# Side-chain changes in a minibinder against a bacterial clan AA aspartic protease

The surface that the binder covered on this bacterial clan AA aspartic protease combined strands bearing aromatic and aliphatic side chains, loops carrying proline, arginine and acidic residues, and a helix with both hydrophobic and acidic groups. The binder, 63 residues long, laid two helices across it.

Target sequence: MGLVTAKIQLKNPRESSLRPVEVEALADSGAVHLCIPKHVQLQLDLDEIDRKEVTLADGSKKKVPYVGPIEVRFKNRVGFTGALVMGDQTLLGAIPMEDMDLVITPRDRKPDINPESPNIATSIVK

Starting binder sequence: MTRAEKRERQRPADQELIPLFRRKAERLRRALERNRADGFKASDLQERLDFMRAFVSFLERMQ

In silico complex, binder last:
Amino acid sequence: MGLVTAKIQLKNPRESSLRPVEVEALADSGAVHLCIPKHVQLQLDLDEIDRKEVTLADGSKKKVPYVGPIEVRFKNRVGFTGALVMGDQTLLGAIPMEDMDLVITPRDRKPDINPESPNIATSIVK
Amino acid sequence: MTRAEKRERQRPADQELIPLFRRKAERLRRALERNRADGFKASDLQERLDFMRAFVSFLERMQ
Repeated sequence: MGLVTAKIQLKNPRESSLRPVEVEALADSGAVHLCIPKHVQLQLDLDEIDRKEVTLADGSKKKVPYVGPIEVRFKNRVGFTGALVMGDQTLLGAIPMEDMDLVITPRDRKPDINPESPNIATSIVK
Repeated sequence: MTRAEKRERQRPADQELIPLFRRKAERLRRALERNRADGFKASDLQERLDFMRAFVSFLERMQ
């Protein structure tokens, strides 16, 4: 199974006047926590409540801000979680998935030709 | 943090959020006790409990 995205809304439950931010989150990425880019933290005015150590792709370790609380909405499900501030893409990890009682379904990916398919008879760079 | 700085960071919604997060934390604590022998489930529950406690602790400092 490949990568799956979900359109979610993020809101600062402490600030009812701030509009929710809608993002396409990458699910089933192997992430444990919700991860958000810095600009999302700033847009939602999220407070840093802790710092957490993460292991980067090169094996090194880094402490990043852990911010929240965050209200996460997907369809009719609502959960509350914190988020690591890192990267340039929102990641929906296992913890927020469990909190909202969500599952990843492969049917959101249509059967289709992989753009990197070895079908040479067609131009894949169009 | 001074009392003035705490008041400046306080939000009206915190009064509703604190009891909400306390109830969620208590449910997680009880679930953790029931599942302590299941390493994977216990680890997941502990993580969820930890961040609920962190939220409550943070919000309470603003009171």

All structures and outcomes were computed predictions, and none was confirmed by experiment. Each trial altered the incumbent, meaning the best design up to that point, and was compared with it. Changes were made only in the binder.

## Trial 1: A54L

Binder A54, in helix 2, had no stable contact with the target and was replaced by leucine. The variant outperformed the starting design in silico and became the incumbent. L54 lay against target I49, D50 and Y66, which suggested that the longer nonpolar side chain covered a patch of strand beyond the reach of alanine.

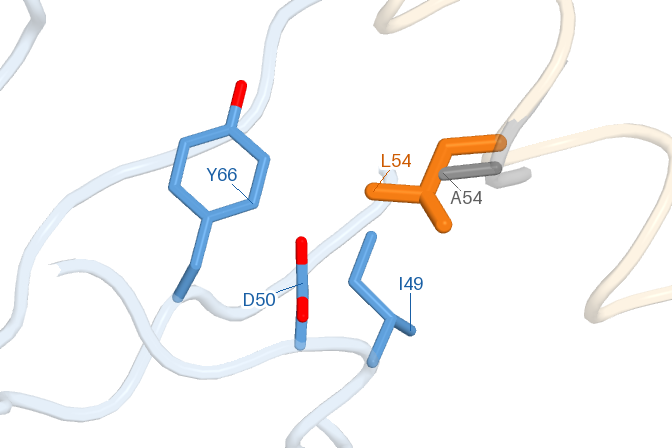
A54L beside target I49, D50 and Y66, with the old side chain in gray, the new one in orange and target residues in blue. Each close-up shows one of several predicted models, with close polar atoms joined by dashes; only those that persist from model to model count as bonds in the text.

## Trial 2: F21N

Asparagine replaced binder F21, a helix 1 residue that rested on target P69 and F80. This change underperformed in silico by a wide margin, and phenylalanine was kept. The variant could not be placed reliably on the target. A small polar amide was probably a poor substitute for a ring lying against proline and another aromatic group.

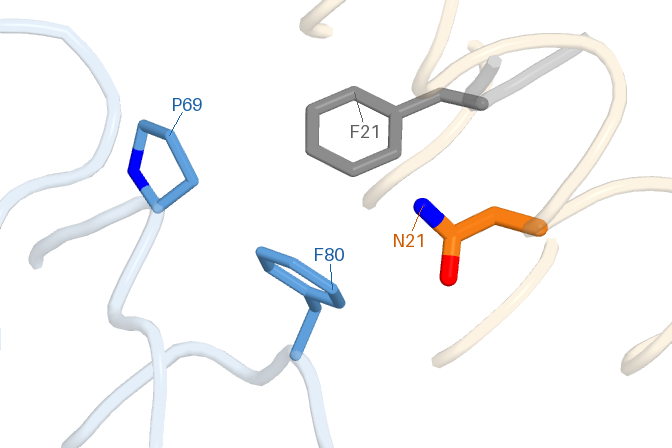
F21N with target P69 and F80.

## Trial 3: D14H

In helix 1, binder D14 formed a salt bridge with target R14 and was changed to histidine. The variant underperformed severely in silico and was set aside. Its position on the target was uncertain, so new contacts could not be assigned. Histidine carries no negative charge, making loss of the ion pair the likely cause.

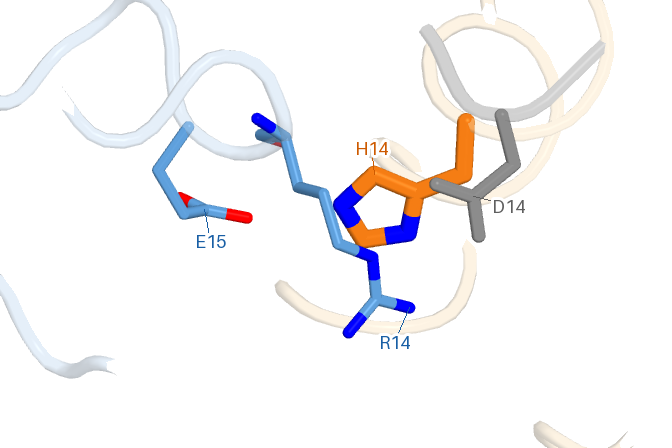
D14H overlaid on the earlier design's pose, with target R14 and E15.

## Trial 4: D44K

Binder D44, in helix 2, sat near the similarly charged target E98, and a change to lysine reversed its charge. In silico, the variant roughly matched the incumbent, which stayed in place. K44 touched target E98 and formed a salt bridge with it. The contacts did not explain why exchanging repulsion for attraction brought no gain, although exposed ion pairs often contribute little.

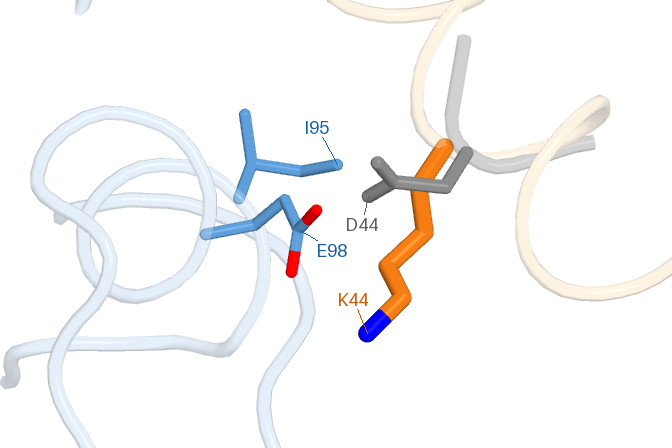
D44K near target I95 and E98.

## Trial 5: L59E

Glutamate took the place of binder L59, which leaned on target R14 from late in helix 2. The design underperformed the incumbent in silico and was not kept. E59 formed a salt bridge with target R14, but binder L17 lost that arginine, binder F51 moved from target I95 toward I49 and P69, and binder F55 left target I49. The rearranged packing may have cost more than the charge pairing supplied.

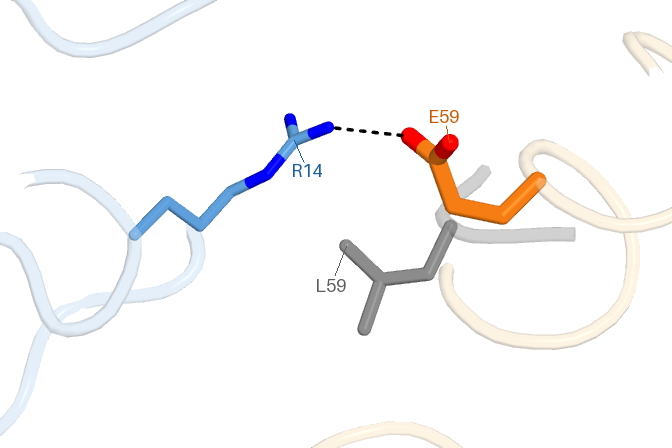
L59E beside target R14.

## Trial 6: L59Y

Binder L59, in contact with target R14, was next changed to tyrosine. The result was about level in silico, and leucine remained. Y59 hydrogen-bonded to target R14 and D47 and lay against both, as well as target I49. The binder shifted, however, separating its L20, F51 and F55 from target F80, I95 and I49, respectively. Gains and losses apparently cancelled.

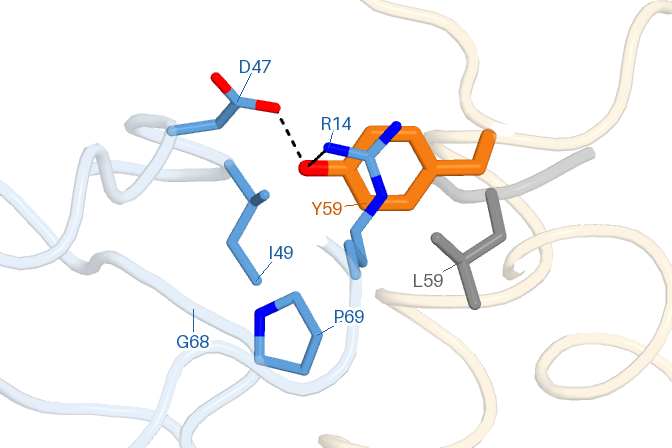
L59Y among target R14, D47, I49, G68 and P69.

## Trial 7: M62R

Near the end of helix 2, binder M62 only grazed target R14 and was replaced by arginine. This variant underperformed in silico and was dropped. R62 found no lasting partner and binder F58 lost contact with target R14, although binder R11 gained salt bridges to target D45 and D47. A positive charge near the target's arginine may have been unfavorable.

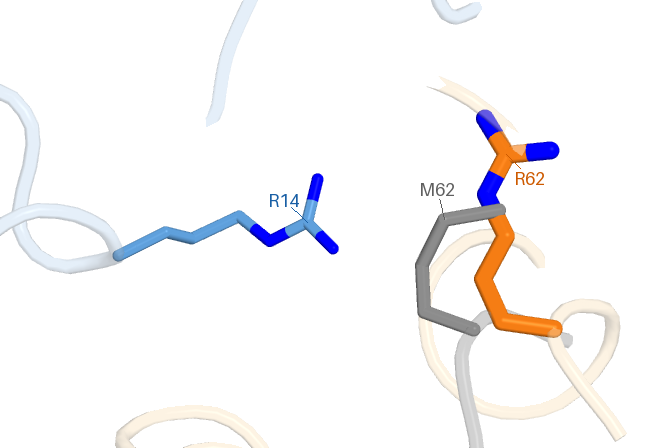
M62R with target R14.

## Trial 8: F55Y

Binder F55, in helix 2, sat against target I49, P69, T81 and G82, and tyrosine added a hydroxyl to its ring. The variant greatly underperformed in silico, so F55 stayed. Y55 retained much of the packing and hydrogen-bonded to the backbone of target V67 and G68, but no longer touched target T81. Those bonds perhaps failed to repay the cost of removing water from a hydroxyl and fitting it into a snug site.

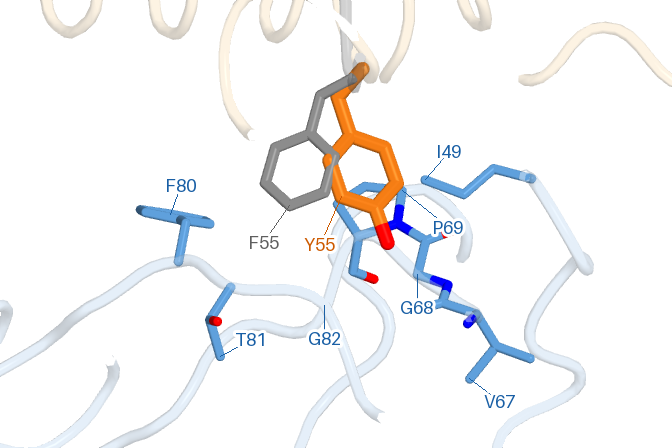
F55Y surrounded by target I49, V67, G68, P69, F80, T81 and G82.

## Trial 9: R48T

Threonine replaced binder R48, a helix 2 residue in light contact with target I95, E98 and D99. In silico, the change underperformed heavily and was discarded. T48 merely brushed target I95. Such faint contacts did not account for the size of the effect. Arginine may have offered longer-range attraction to the acidic target helix, and threonine is also less suited to a helical backbone.

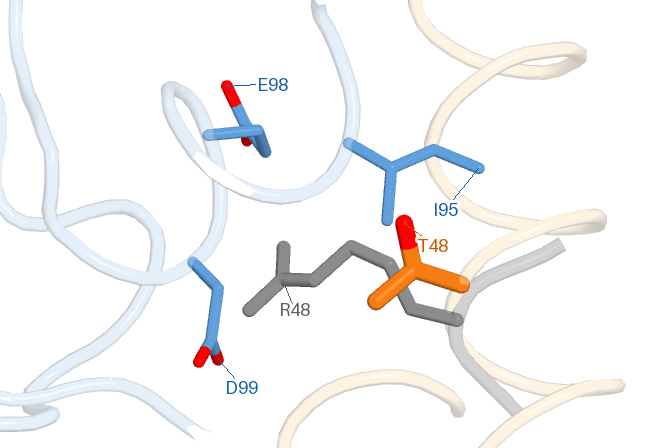
R48T with target I95, E98 and D99.

## Trial 10: E47R

Binder E47, which lay against target I95 from helix 2, was changed to arginine. The variant underperformed in silico, leaving the incumbent unchanged. R47 still touched target I95, while binder R11 gained salt bridges to target D45 and D47 and binder F55 reached target F80. These contacts offered no clear reason for the decline.

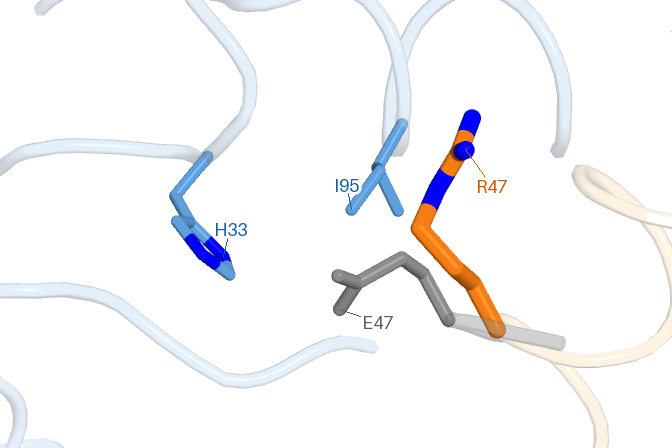
E47R beside target H33 and I95.

## Trial 11: L54I and F55Y

Adjacent helix 2 residues changed together. Binder L54, touching target I49, D50 and Y66, became isoleucine, and binder F55, touching target I49, P69, T81 and G82, became tyrosine. The pair underperformed in silico by a large margin, and neither was retained. I54 had no consistent contact, while Y55 lay against target R14 and P69 and hydrogen-bonded to the arginine. Lost coverage of the strands was a plausible cause, but because F55Y alone had already fared badly, the share due to isoleucine was unclear.

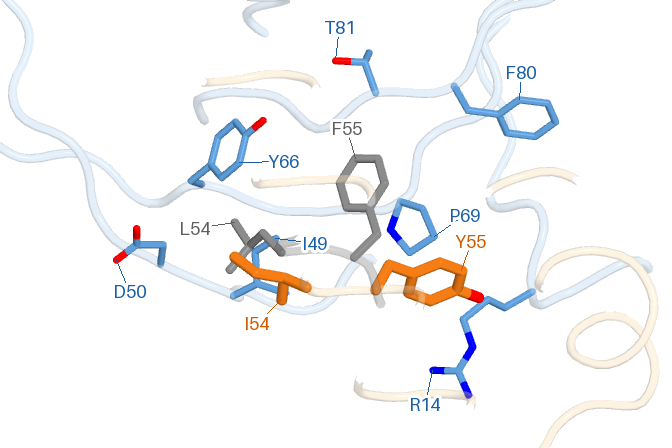
L54I and F55Y with target R14, I49, D50, Y66, P69, F80 and T81.

## Trial 12: L20W

In helix 1, binder L20 rested on target F80 and was enlarged to tryptophan. The design strongly underperformed in silico and was rejected. W20 touched target G79 and F80, but the binder shifted. Its L17, K24 and E47 lost their packing against target R14, F80 and I95, respectively, while new salt bridges formed elsewhere. The bulky indole probably fitted only by displacing the surrounding interface.

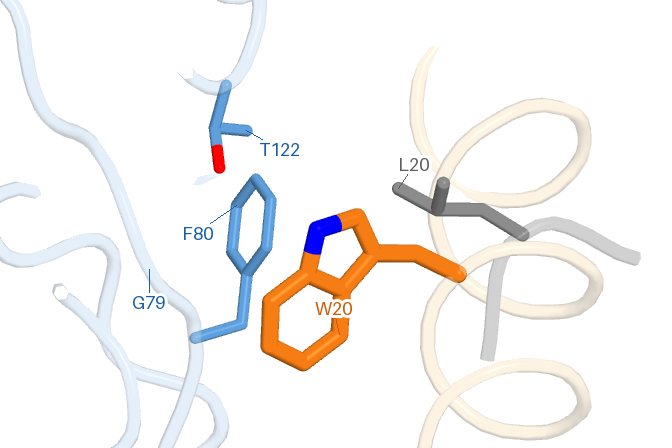
L20W near target G79, F80 and T122.

## Trial 13: A13W

Tryptophan was placed at binder A13, a helix 1 residue lying against target R14. This variant underperformed sharply in silico, and alanine was kept. No dependable arrangement of the complex emerged. A reasonable inference was that space sufficient for a methyl group beside the target loop could not hold an indole.

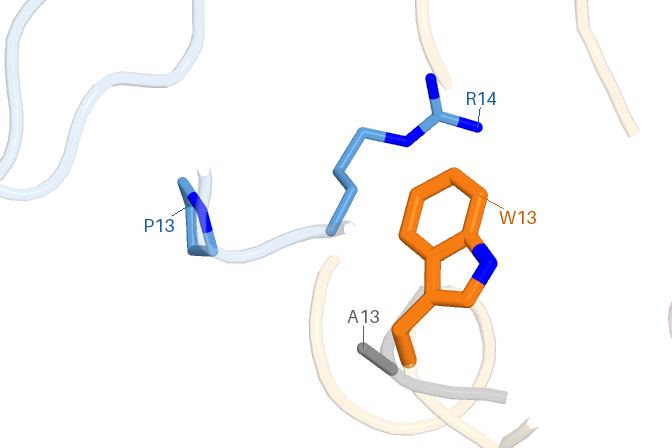
A13W overlaid on the earlier design's pose, with target P13 and R14.

## Trial 14: R48I

Binder R48, with its glancing contacts to target I95, E98 and D99, was changed to isoleucine. The design underperformed greatly in silico and was not carried forward. The binder adopted a different pose, in which I48 had no persistent target partner. Like threonine, isoleucine is short, uncharged and β-branched, so lost reach, lost charge or a less stable helix could each have contributed.

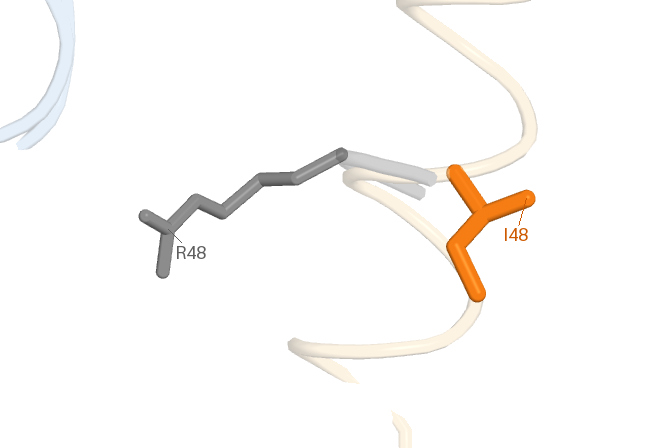
R48I, with the old binder overlaid on the new pose.

## Trial 15: F21M and L59I

Methionine replaced binder F21, which touched target P69 and F80, while isoleucine replaced binder L59, which touched target R14. Together they underperformed severely in silico, and both were dropped. M21 reached target F80 but not P69, and I59 stayed against target R14. The pose shifted, with binder F51 losing target I95 and binder F55 losing target I49 and T81. A need for the ring at position 21 would agree with F21N, but the two changes were not separated.

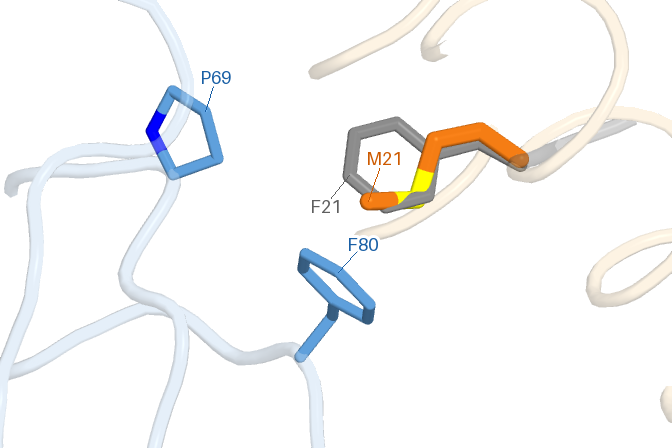
F21M with target P69 and F80.

## Trial 16: A13D

Binder A13, next to target R14, was changed to aspartate. In silico, the variant underperformed by a wide margin, and the incumbent stood. D13 kept the contact with target R14 and added hydrogen bonds to target S16, including its backbone, so the contacts alone did not explain the loss. Taken with A13W, the result suggested a preference for a small, uncharged, helix-favoring residue.

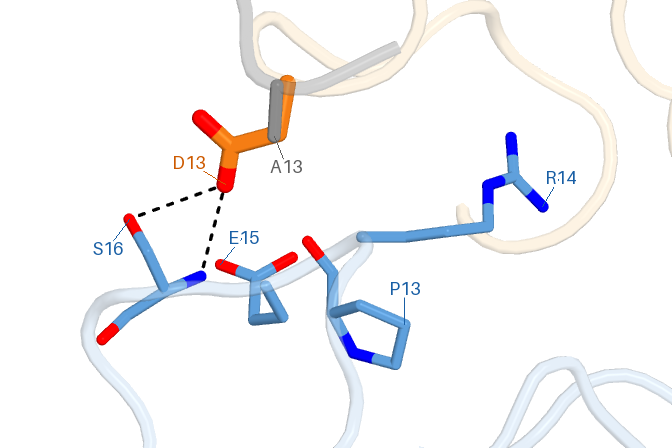
A13D beside target P13, R14, E15 and S16.

## Trial 17: E16R and D44R

Arginine replaced both binder E16, a helix 1 residue with no regular target contact, and binder D44, which sat near the like charge of target E98. The variant far outperformed the incumbent in silico and succeeded it, carrying both changes alongside A54L. R44 lay against target E98 and formed a salt bridge with it, whereas R16 had no stable partner. Binder R48 also settled against target I95 and D99, and binder K6 paired with target D45.

Better charge complementarity with an acidic surface was a likely reason. Neither change could be credited alone, particularly since D44K had formed a similar bridge without benefit.

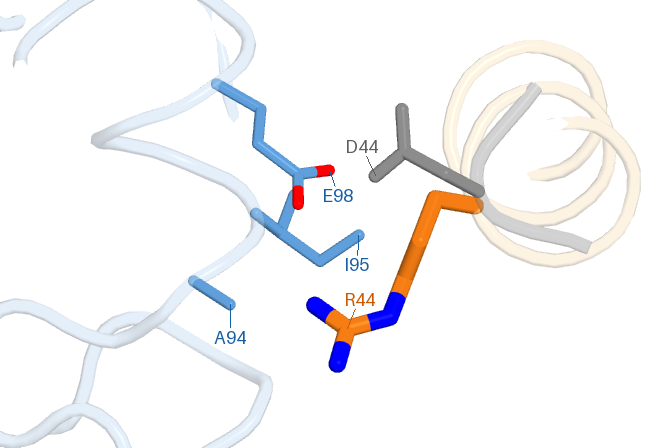
D44R with target A94, I95 and E98.

## Trial 18: F51I

Binder F51, in helix 2, touched target T81 and I95 in the incumbent and was changed to isoleucine. The variant outperformed the incumbent in silico and was adopted. I51 retained the contact with target I95 but not T81, and neighboring binder F55 gained target F80. A smaller hydrophobic side chain may have let the helix sit more closely on the target.

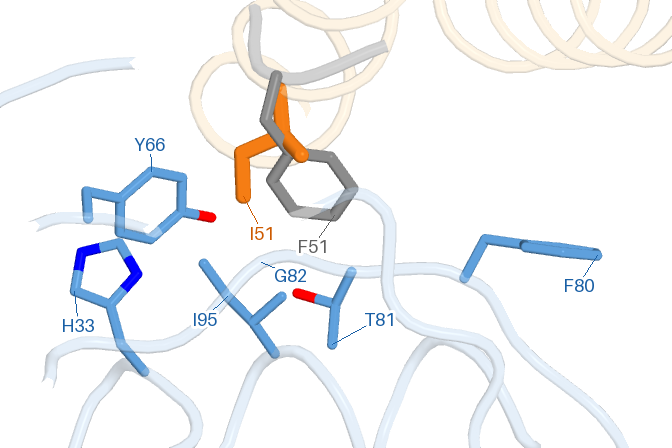
F51I among target H33, Y66, F80, T81, G82 and I95.

## The design with E16R, D44R, F51I and A54L

The best design overall combined E16R, D44R, F51I and A54L. It far outperformed the starting design in silico, and its interface was predicted with confidence.

Final binder sequence: MTRAEKRERQRPADQRLIPLFRRKAERLRRALERNRADGFKASRLQERLDIMRLFVSFLERMQ

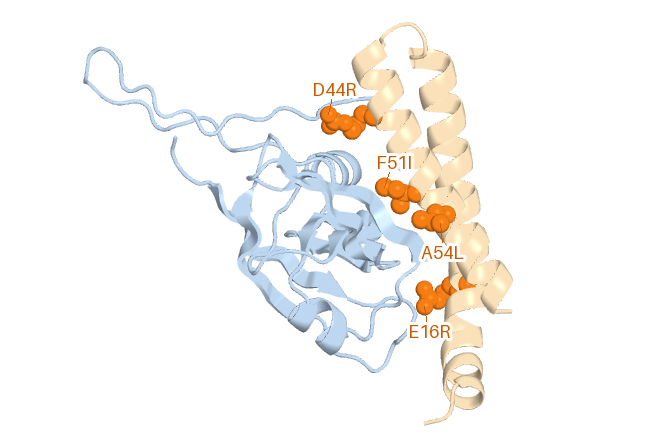
The whole final complex, with the target in pale blue, the binder in pale orange and side chains differing from the start as orange spheres.

## What the predictions favored

On helix 1, the predictions favored enclosing target R14 with a small residue at binder position 13, an acid at 14 and a leucine at 17. Target P69 and F80 were best served by phenylalanine at binder position 21, with a moderately sized hydrophobic residue at 20.

On helix 2, the preferred nonpolar face had binder I51 against target I95, binder L54 across target I49, D50 and Y66, and binder F55 over target I49, P69 and F80 to G82, flanked by binder F58 and L59. Arginines at binder positions 44 and 48 met target E98 and D99, although the benefit at 44 was seen only together with E16R.

The predictions disfavored tryptophan at binder positions 13 and 20, acids at 13 and 59, arginine at 47 and 62, short β-branched residues at 48, a hydroxyl on the ring at 55, and removal of the acid at 14 or the ring at 21. Added hydrogen bonds or salt bridges did not by themselves improve predicted binding, and the favored designs combined suitable charges with closely fitted hydrophobic side chains.